Client: The target is an ArnR1-like winged helix-turn-helix domain-containing protein from a Candidatus Bathyarchaeota archaeon, and the binder is a 77-residue minibinder. How does the starting design sit?

Target sequence: MVLSRRRSRLELVLGVLRAVRDGVDRPTRVMYAVNLSWRPTQGILGGLVERGLLERFMVEGGKRSRVKYGLTEKGLGVLRYFEGAEALLDTELPTQN

Starting design: MSEMARILVRGIRSGGEEDPDVDPEELFRRAEAGESRELFAAMAAFLAIVLEEEPDLSPSLRRFLREILRLARRRLQ

Folding the sequences together gives this model.
Amino acid sequence: MVLSRRRSRLELVLGVLRAVRDGVDRPTRVMYAVNLSWRPTQGILGGLVERGLLERFMVEGGKRSRVKYGLTEKGLGVLRYFEGAEALLDTELPTQN
Amino acid sequence: MSEMARILVRGIRSGGEEDPDVDPEELFRRAEAGESRELFAAMAAFLAIVLEEEPDLSPSLRRFLREILRLARRRLQ
């Protein structure tokens, strides 16, 4: 029995980038989208902003400010490259044999 | 997308268990012939993130990825 491979930190980071590309722009929603707890999610989001892959901004909505995240061009580039490479691997290797 | 993309992502997914057994300079040279400049720029951004976010890469894989990143950055200047 090969143990289920836990998600690497890279896979978690890419998962966050995917969620934000798909319109999941609030940190609590990102947390649920990538199935993480709050502190790891905040760490990933902050690190991605620091490295220029995400941008963080405030949007005044109703009674309270909200923090939201958007994908930068650099972040999109990272995601495009990874997904292109994944697609190549899927066509060349058996997926579940 | 090229043989380089497959090798890089496969190595990264394995955490270095299947280190590339190819000269990084030769692999990069072959990829240059088959990839657009835009894809190399995206690759460089991706590798920079991998090297920063994946502490568990084997030392040999990390060195290999650094070499590819250096070559890409030099070509993009």
């Amino acid at each position: 029995m090969v143990l289920s491979r836990r998600r690497s930190r890279l896979e978690l980071v890419l998962g966050v980038l995917r969620a934000v590309r798909d319109g999941v722009d609030r940190p609590t929603r990102v947390m649920y989208a990538v199935n993480l707890s709050w502190r790891p999610t905040q760490g990933i989001l902050g690190g991605l902003v620091e490295r220029g892959l995400l941008e963080r901004f405030m949007v005044e909505g109703g009674k309270r400010s909200r923090v939201k995240y958007g994908l930068t061009e650099k972040g999109l580039g990272v995601l495009r490259y990874f997904e292109g490479a994944e697609a190549l691997l899927d066509t060349e290797l058996p997926t579940q044999n | 997308m090229s043989e380089m993309a497959r090798i890089l992502v496969r190595g990264i997914r394995s955490g270095g268990e299947e280190d590339p057994d190819v000269d990084p300079e030769e692999l990069f040279r072959r990829a240059e012939a088959g990839e657009s400049r835009e894809l190399f720029a995206a690759m460089a951004a991706f590798l920079a993130i991998v090297l920063e976010e994946e502490p568990d890469l084997s030392p040999s894989l990390r060195r290999f990825l650094r070499e590819i990143l250096r070559l890409a950055r030099r070509r993009l200047q």

Consultant: Every structure and binding effect here is a computed judgment of a modelled interface, not a measurement. The binder's first helix lies along the target's Tyr81, Phe82, Ala85, Leu88 and Leu89, with binder Arg6 and Arg13 forming salt bridges to target Glu92 and Glu86. On the third helix, binder Phe46, Ile49 and Val50 cover a hydrophobic patch that includes target Leu10, Leu14, Leu53 and Val78. Binder Glu52 and Glu53 pair with target Arg51, and Glu53 also reaches target Arg9.

Client: Is the binder replacement M43G enhancing, neutral or detrimental for affinity?

Consultant: Detrimental, by prediction. Met43, on the third helix, rests against target Tyr81, and with glycine the binder has no reliable modelled placement. Glycine removes the side chain and tends to loosen helices, and either could contribute. The starting design remains the current lead.

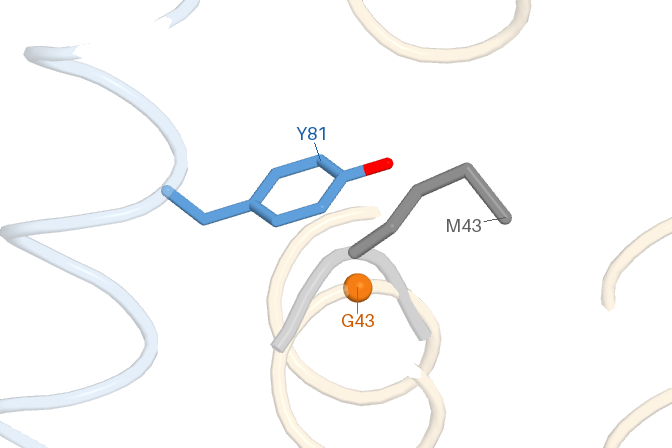
M43G near target Tyr81, with the old side chain gray, the new one orange and target residues blue. Only one of the repeated predictions is pictured each time, with dashes for its possible hydrogen bonds; only those that persist from model to model count as bonds in the text.

Client: Would a candidate with R13E, E52K and E53R be preferred over the current lead?

Consultant: No, the lead is predicted to bind far better, and the candidate's position is uncertain. All three residues formed salt bridges, so the reversals would set like charges against target Glu86, Arg51 and Arg9. Repulsion is plausible, though no single replacement can be blamed.

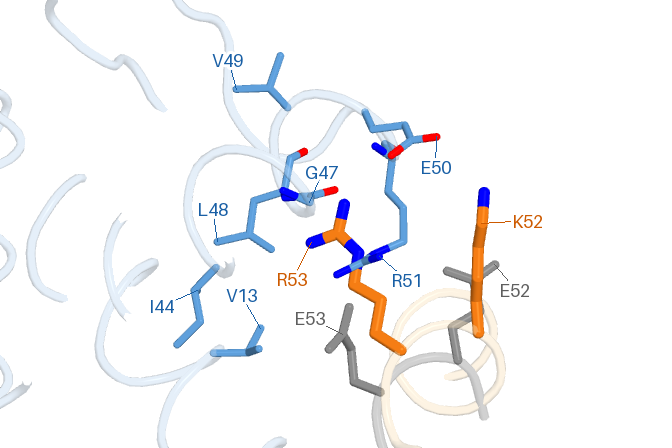
E53R and E52K laid onto the earlier pose, near target Val13, Glu50 and Arg51.

Client: How does A45K affect the thermodynamic favourability of binding?

Consultant: It is predicted to go down. Binder Ala45 sits against target Lys74, and the lysine version finds no convincing docked arrangement. A long, positive side chain probably suits that close, positive neighbour poorly.

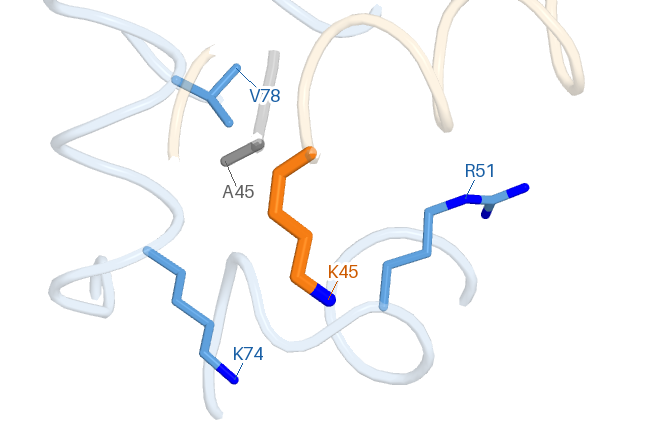
A45K with target Arg51, Lys74 and Val78.

Client: With M1P, R6V and L39E together, is binding increased, decreased or unchanged?

Consultant: Greatly increased in the prediction, and this becomes the current lead. Binder Val6 gives up arginine's salt bridge to target Glu92 and nestles against target Ala85 and Leu89, a nonpolar surface suited to valine. Pro1 keeps methionine's contacts with target Gly84 and Leu88 but leaves Tyr81. Glu39, like the leucine before it, only grazes that tyrosine.

Elsewhere, binder Arg13 now pairs with target Asp90, while binder Ala5 leaves target Ala85 and binder Glu54 loses its hydrogen bond to the backbone of target Leu10. This candidate alone cannot divide the credit among the replacements.

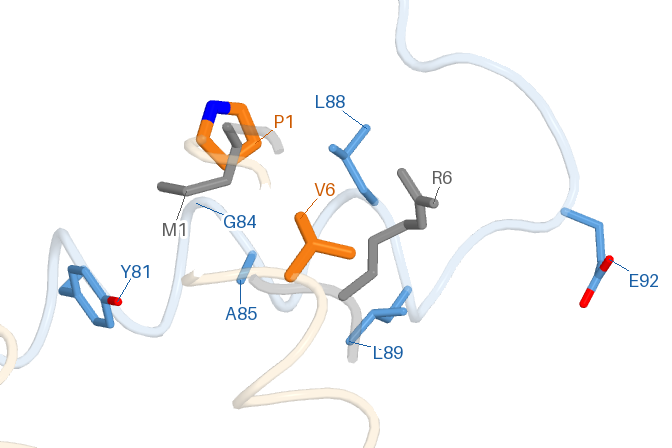
R6V and M1P near target Gly84, Ala85, Leu88, Leu89 and Glu92.

Client: How would you classify the effect of A5K, R13K and M43F on affinity?

Consultant: Strongly detrimental, as modelled. Binder Lys5 extends beyond target Tyr81 to Gly84 and Leu88, and Phe43 still meets Tyr81, but Lys13 trades the Asp90 salt bridge for contact with target Leu93. The binder shifts, pulling its Pro1 off target Gly84 and Leu88 and its Val9 off target Phe82. The added bulk may disturb the seating.

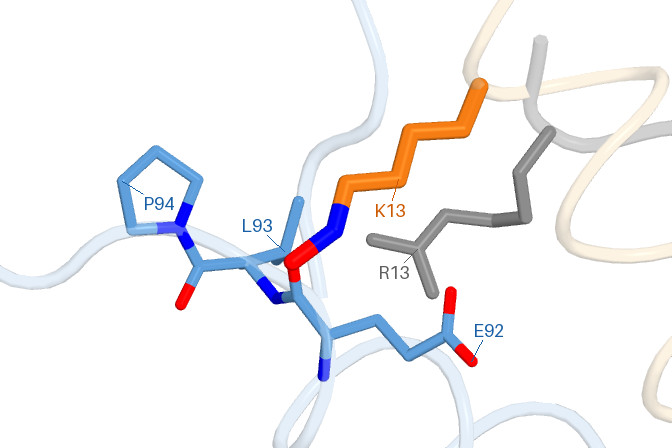
R13K near target Glu92, Leu93 and Pro94, with the old binder laid onto the new pose.

Client: Would R13I, E52I and E53K together engage the target better than the lead?

Consultant: No, the lead is expected to bind much better, and no dependable pose emerges. The isoleucines cannot form the salt bridges to target Asp90 and Arg51, and Lys53 would face target Arg9 and Arg51. That again suggests these charges matter as a group.

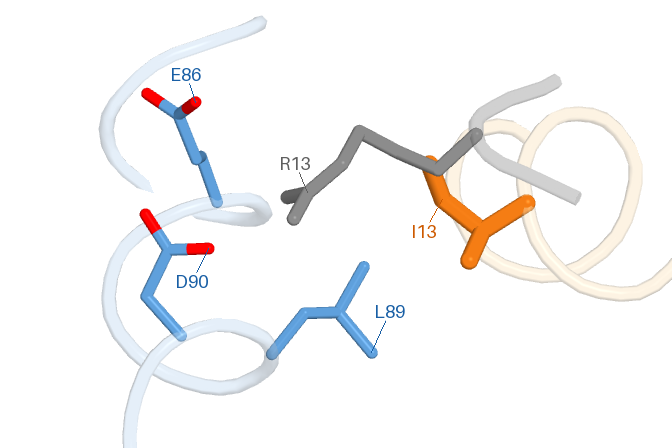
R13I laid onto the earlier pose, near target Glu86, Leu89 and Asp90.

Client: What does V9K do to the favourability of binding?

Consultant: It falls sharply in the prediction. Binder Val9 fits among target Phe82, Ala85 and Leu89, whereas lysine only brushes Phe82 and Glu86. Binder Phe46 gains target Leu10, but binder Arg10, Arg13 and Glu54 lose their links to target Leu89, Asp90 and Ser8, respectively. This hydrophobic spot seems to reject a charged side chain.

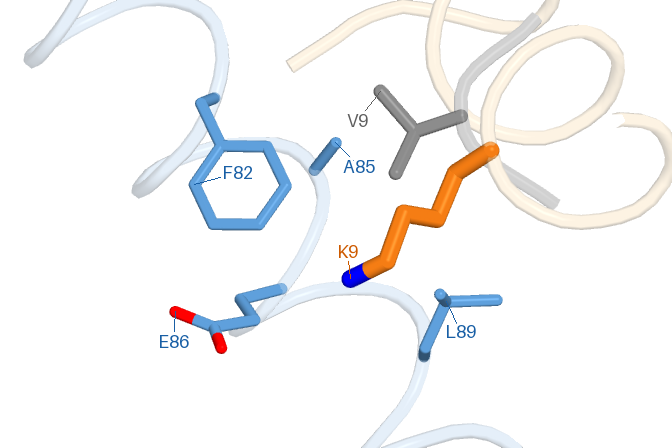
V9K with target Phe82, Ala85, Glu86 and Leu89.

Client: Does L8F increase binding, decrease it or leave it unchanged?

Consultant: Predicted binding decreases. Binder Leu8 hardly reaches target Tyr81, while phenylalanine leans on it, and binder Ala5 regains target Ala85. However, binder Arg13 loses its bridge to target Asp90, which may outweigh the extra packing.

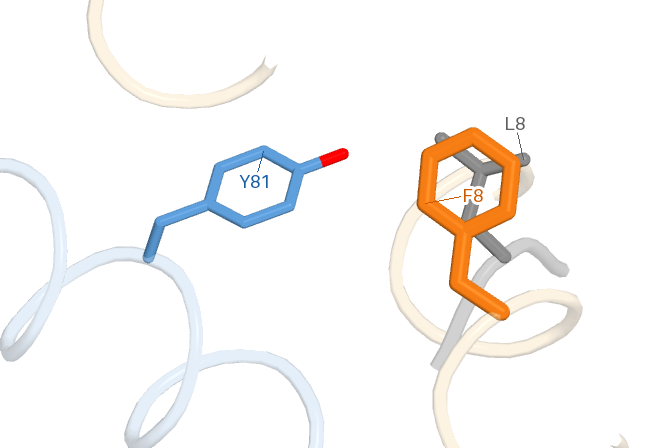
L8F beside target Tyr81.

Client: Is A42G enhancing, neutral or detrimental?

Consultant: Neutral, as computed, so the lead stays. Binder Ala42 touches target Gly77, and glycine merely skims Gly77, Val78 and Tyr81. The methyl group apparently contributes little.

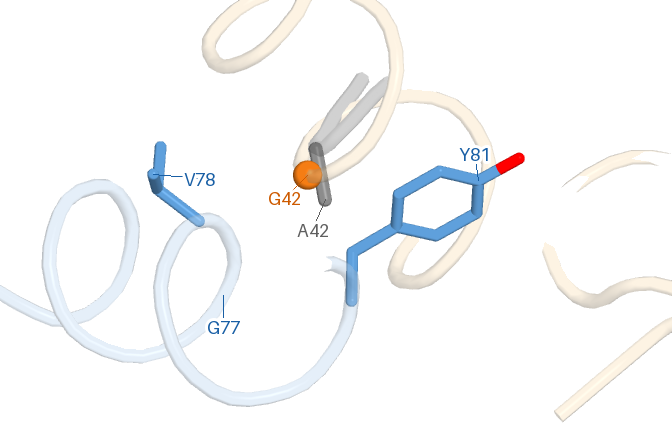
A42G with target Gly77, Val78 and Tyr81.

Client: Would E53R alone be preferred over the lead?

Consultant: No, the lead has the better predicted binding. Binder Glu53 bridges target Arg9 and Arg51 and touches target Val13, while arginine keeps only a contact with Arg9. The binder's N-terminal region gains contacts, but its Ala45, Phe46 and Val50 lose target Lys74, Tyr81 and Leu10, respectively. A negative charge appears to suit the space between these arginines.

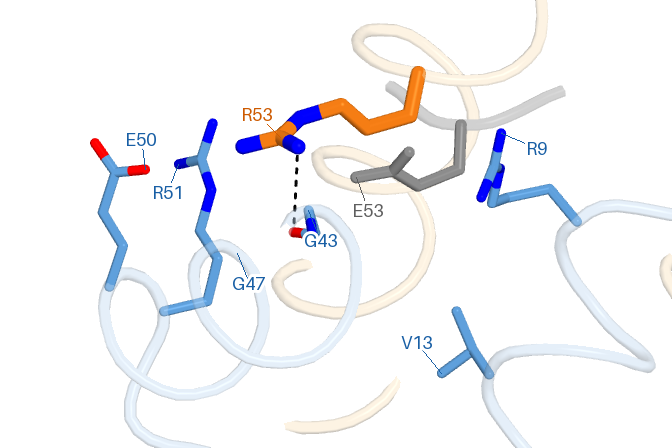
E53R near target Arg9, Val13, Glu50 and Arg51.

Client: How is binding favourability affected by V6Y?

Consultant: The model has it going down. Binder Tyr6 keeps target Leu89, reaches Leu88 and Glu92, and hydrogen bonds to Glu92, but it loses valine's contact with Ala85. A close fit there may be worth more than the polar bond.

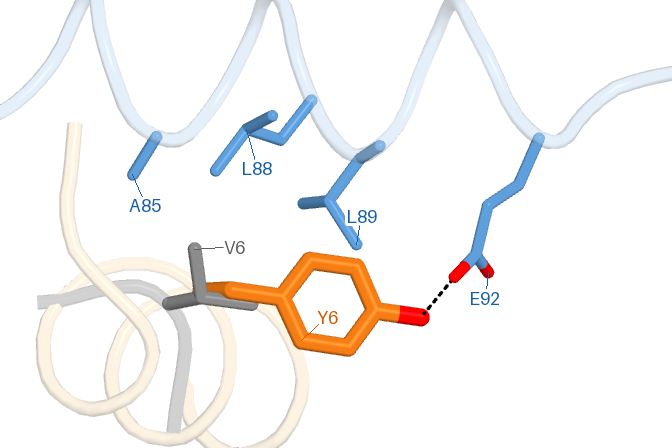
V6Y with target Ala85, Leu88, Leu89 and Glu92.

Client: How would you classify binding with S2I, A45V and E53D?

Consultant: Greatly decreased, by prediction. Binder Ser2 scarcely met target Tyr81, whereas Ile2 lies against target Gly84, Ala85 and Leu88. Val45 adds target Leu53 to its Lys74 contact, and Asp53 still touches target Arg9 but loses both salt bridges. The binder shifts, making some new contacts while its Pro1 leaves target Gly84 and Leu88 and its Val9 leaves target Ala85. Aspartate may be too short, but the other replacements could also be responsible.

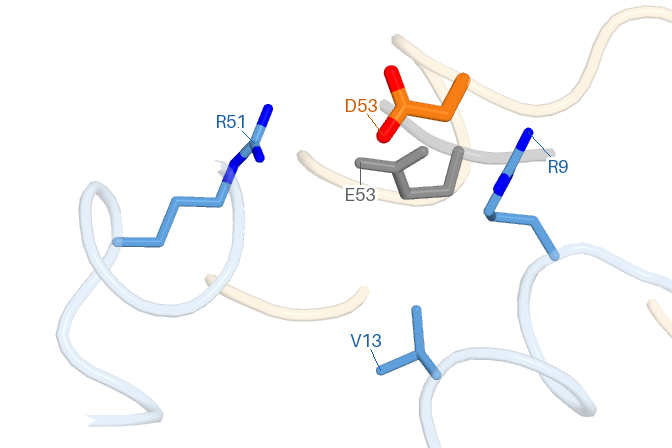
E53D with target Arg9, Val13 and Arg51.

Client: What is the effect of V6R on affinity?

Consultant: It is predicted to be detrimental. The restored binder arginine touches target Leu88, Leu89 and Glu92, without its original salt bridge, and misses Ala85, as tyrosine did. This reversal isolates position 6, suggesting that valine supplied at least part of the earlier gain.

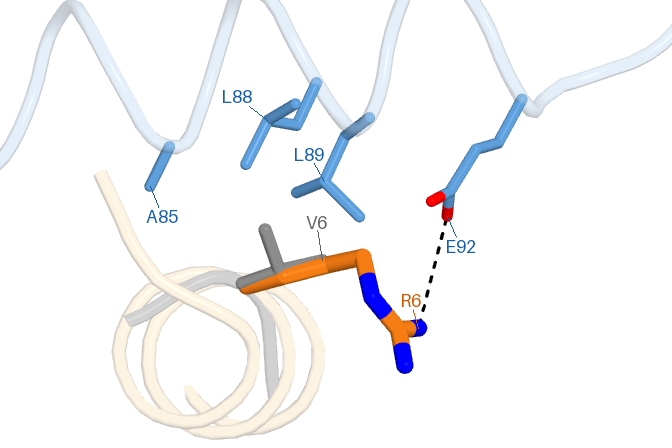
V6R with target Ala85, Leu88, Leu89 and Glu92.

Client: Would the I49L candidate be preferred over the lead?

Consultant: Yes, it is predicted to bind better and becomes the current lead. Binder Ile49 contacts target Val13 and Leu53, and leucine keeps both while adding target Leu10 and Arg51. Binder Glu53 gives up some packing against target Arg9. Leucine branches farther from the backbone, which probably fills this largely hydrophobic pocket better.

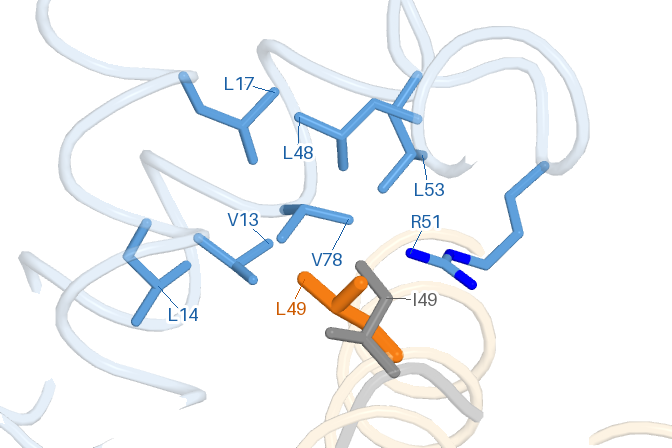
I49L among target Val13, Leu14, Leu17, Leu48, Arg51, Leu53 and Val78.

Client: Does M4L make binding more or less favourable?

Consultant: Less, as modelled. Either residue at this spot on the binder's first helix makes only glancing contact with target Tyr81, so the contacts don't explain the drop.

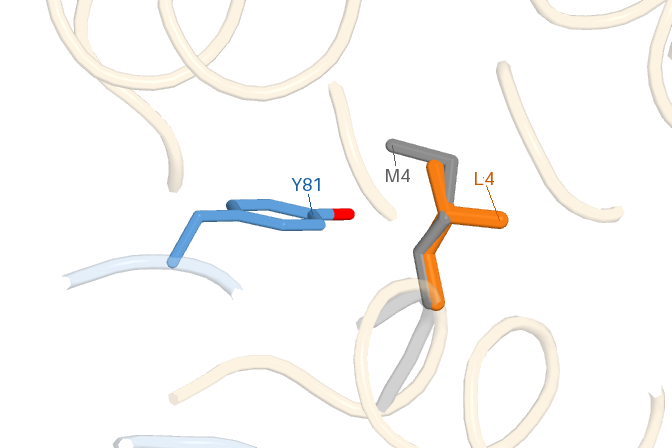
M4L beside target Tyr81.

Client: Is binding increased, decreased or unchanged by L49G?

Consultant: A large decrease is predicted. Binder Gly49 loses target Leu10, Val13 and Leu53 and barely reaches Arg51. The binder slides, gaining contacts elsewhere, but its Ala45, Phe46 and Val50 come off target Lys74, Tyr81 and Leu10, respectively. The leucine seems to anchor the third helix.

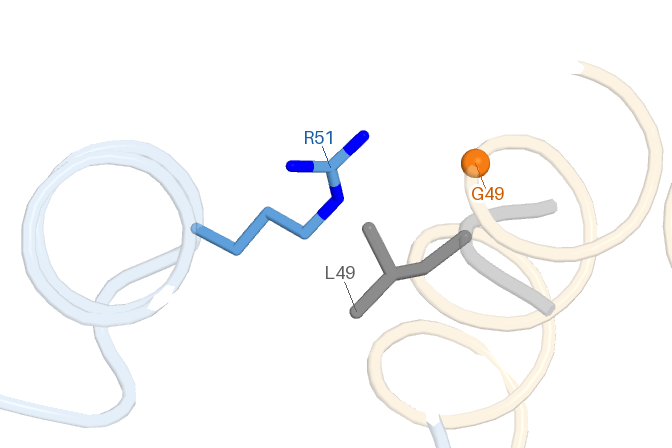
L49G near target Arg51, with the old binder laid onto the new pose.

Client: Are P1F, R10T and E54Y together enhancing, neutral or detrimental?

Consultant: Strongly detrimental in the prediction. Binder Phe1 keeps target Leu88 but loses Gly84. Thr10 lacks arginine's salt bridge to target Glu92 and only grazes Leu89. Tyr54 rests on target Ser8 and Leu10 without glutamate's hydrogen bond to Ser8. Binder Glu53 regains packing against target Arg9. The lost polar links may explain the decline, but their separate effects are unknown.

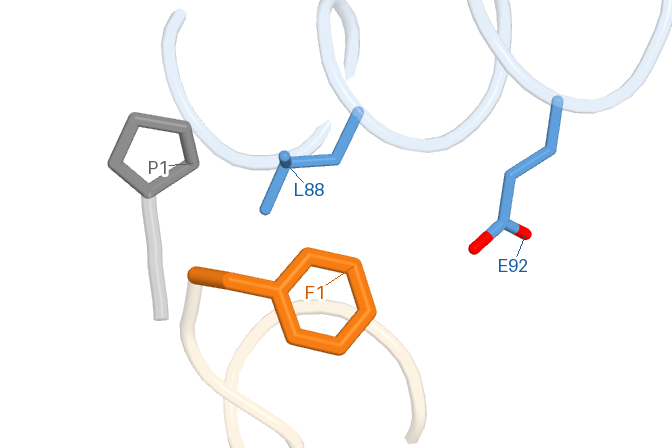
P1F near target Leu88 and Glu92, with the old binder laid onto the new pose.

Client: Which design is best overall?

Consultant: The one carrying M1P, R6V, L39E and I49L. It has a confidently modelled interface and is predicted to bind far better than the start.

Final design: PSEMAVILVRGIRSGGEEDPDVDPEELFRRAEAGESREEFAAMAAFLALVLEEEPDLSPSLRRFLREILRLARRRLQ

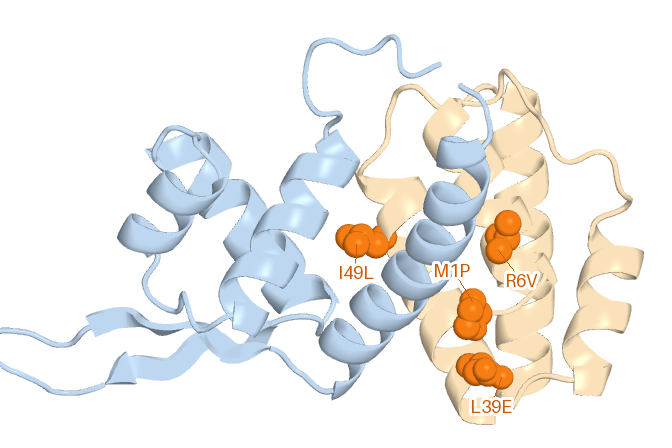
The whole final complex, with the target pale blue, the binder pale orange and side chains that differ from the start as orange spheres.

Client: What does this target want from a binder?

Consultant: The predictions favor well-fitted hydrophobic side chains bordered by complementary charges. On the first helix, that means compact valines at binder positions 6 and 9 against target Ala85 and Leu89. On the third, it means Leu49 against target Leu10, Val13 and Leu53, and Met43 against target Tyr81. Binder Phe46 also covers target Val78, Tyr81 and Phe82, although no candidate tests it.

Among the charges, the clearest preference is for binder Glu53 between target Arg9 and Arg51. Binder Glu52, Arg10 and Arg13 pair with target Arg51, Glu92 and Asp90, respectively, and look worth keeping, though they change only in combinations.

The predictions argue against lysine at binder positions 9 and 45, arginine at 53, large side chains at 6, phenylalanine at 8, leucine at 4, and glycine at 43 or 49. Position 42 tolerates glycine. Added contacts alone are a poor guide, since several candidates gain them while losing a salt bridge or a close hydrophobic fit.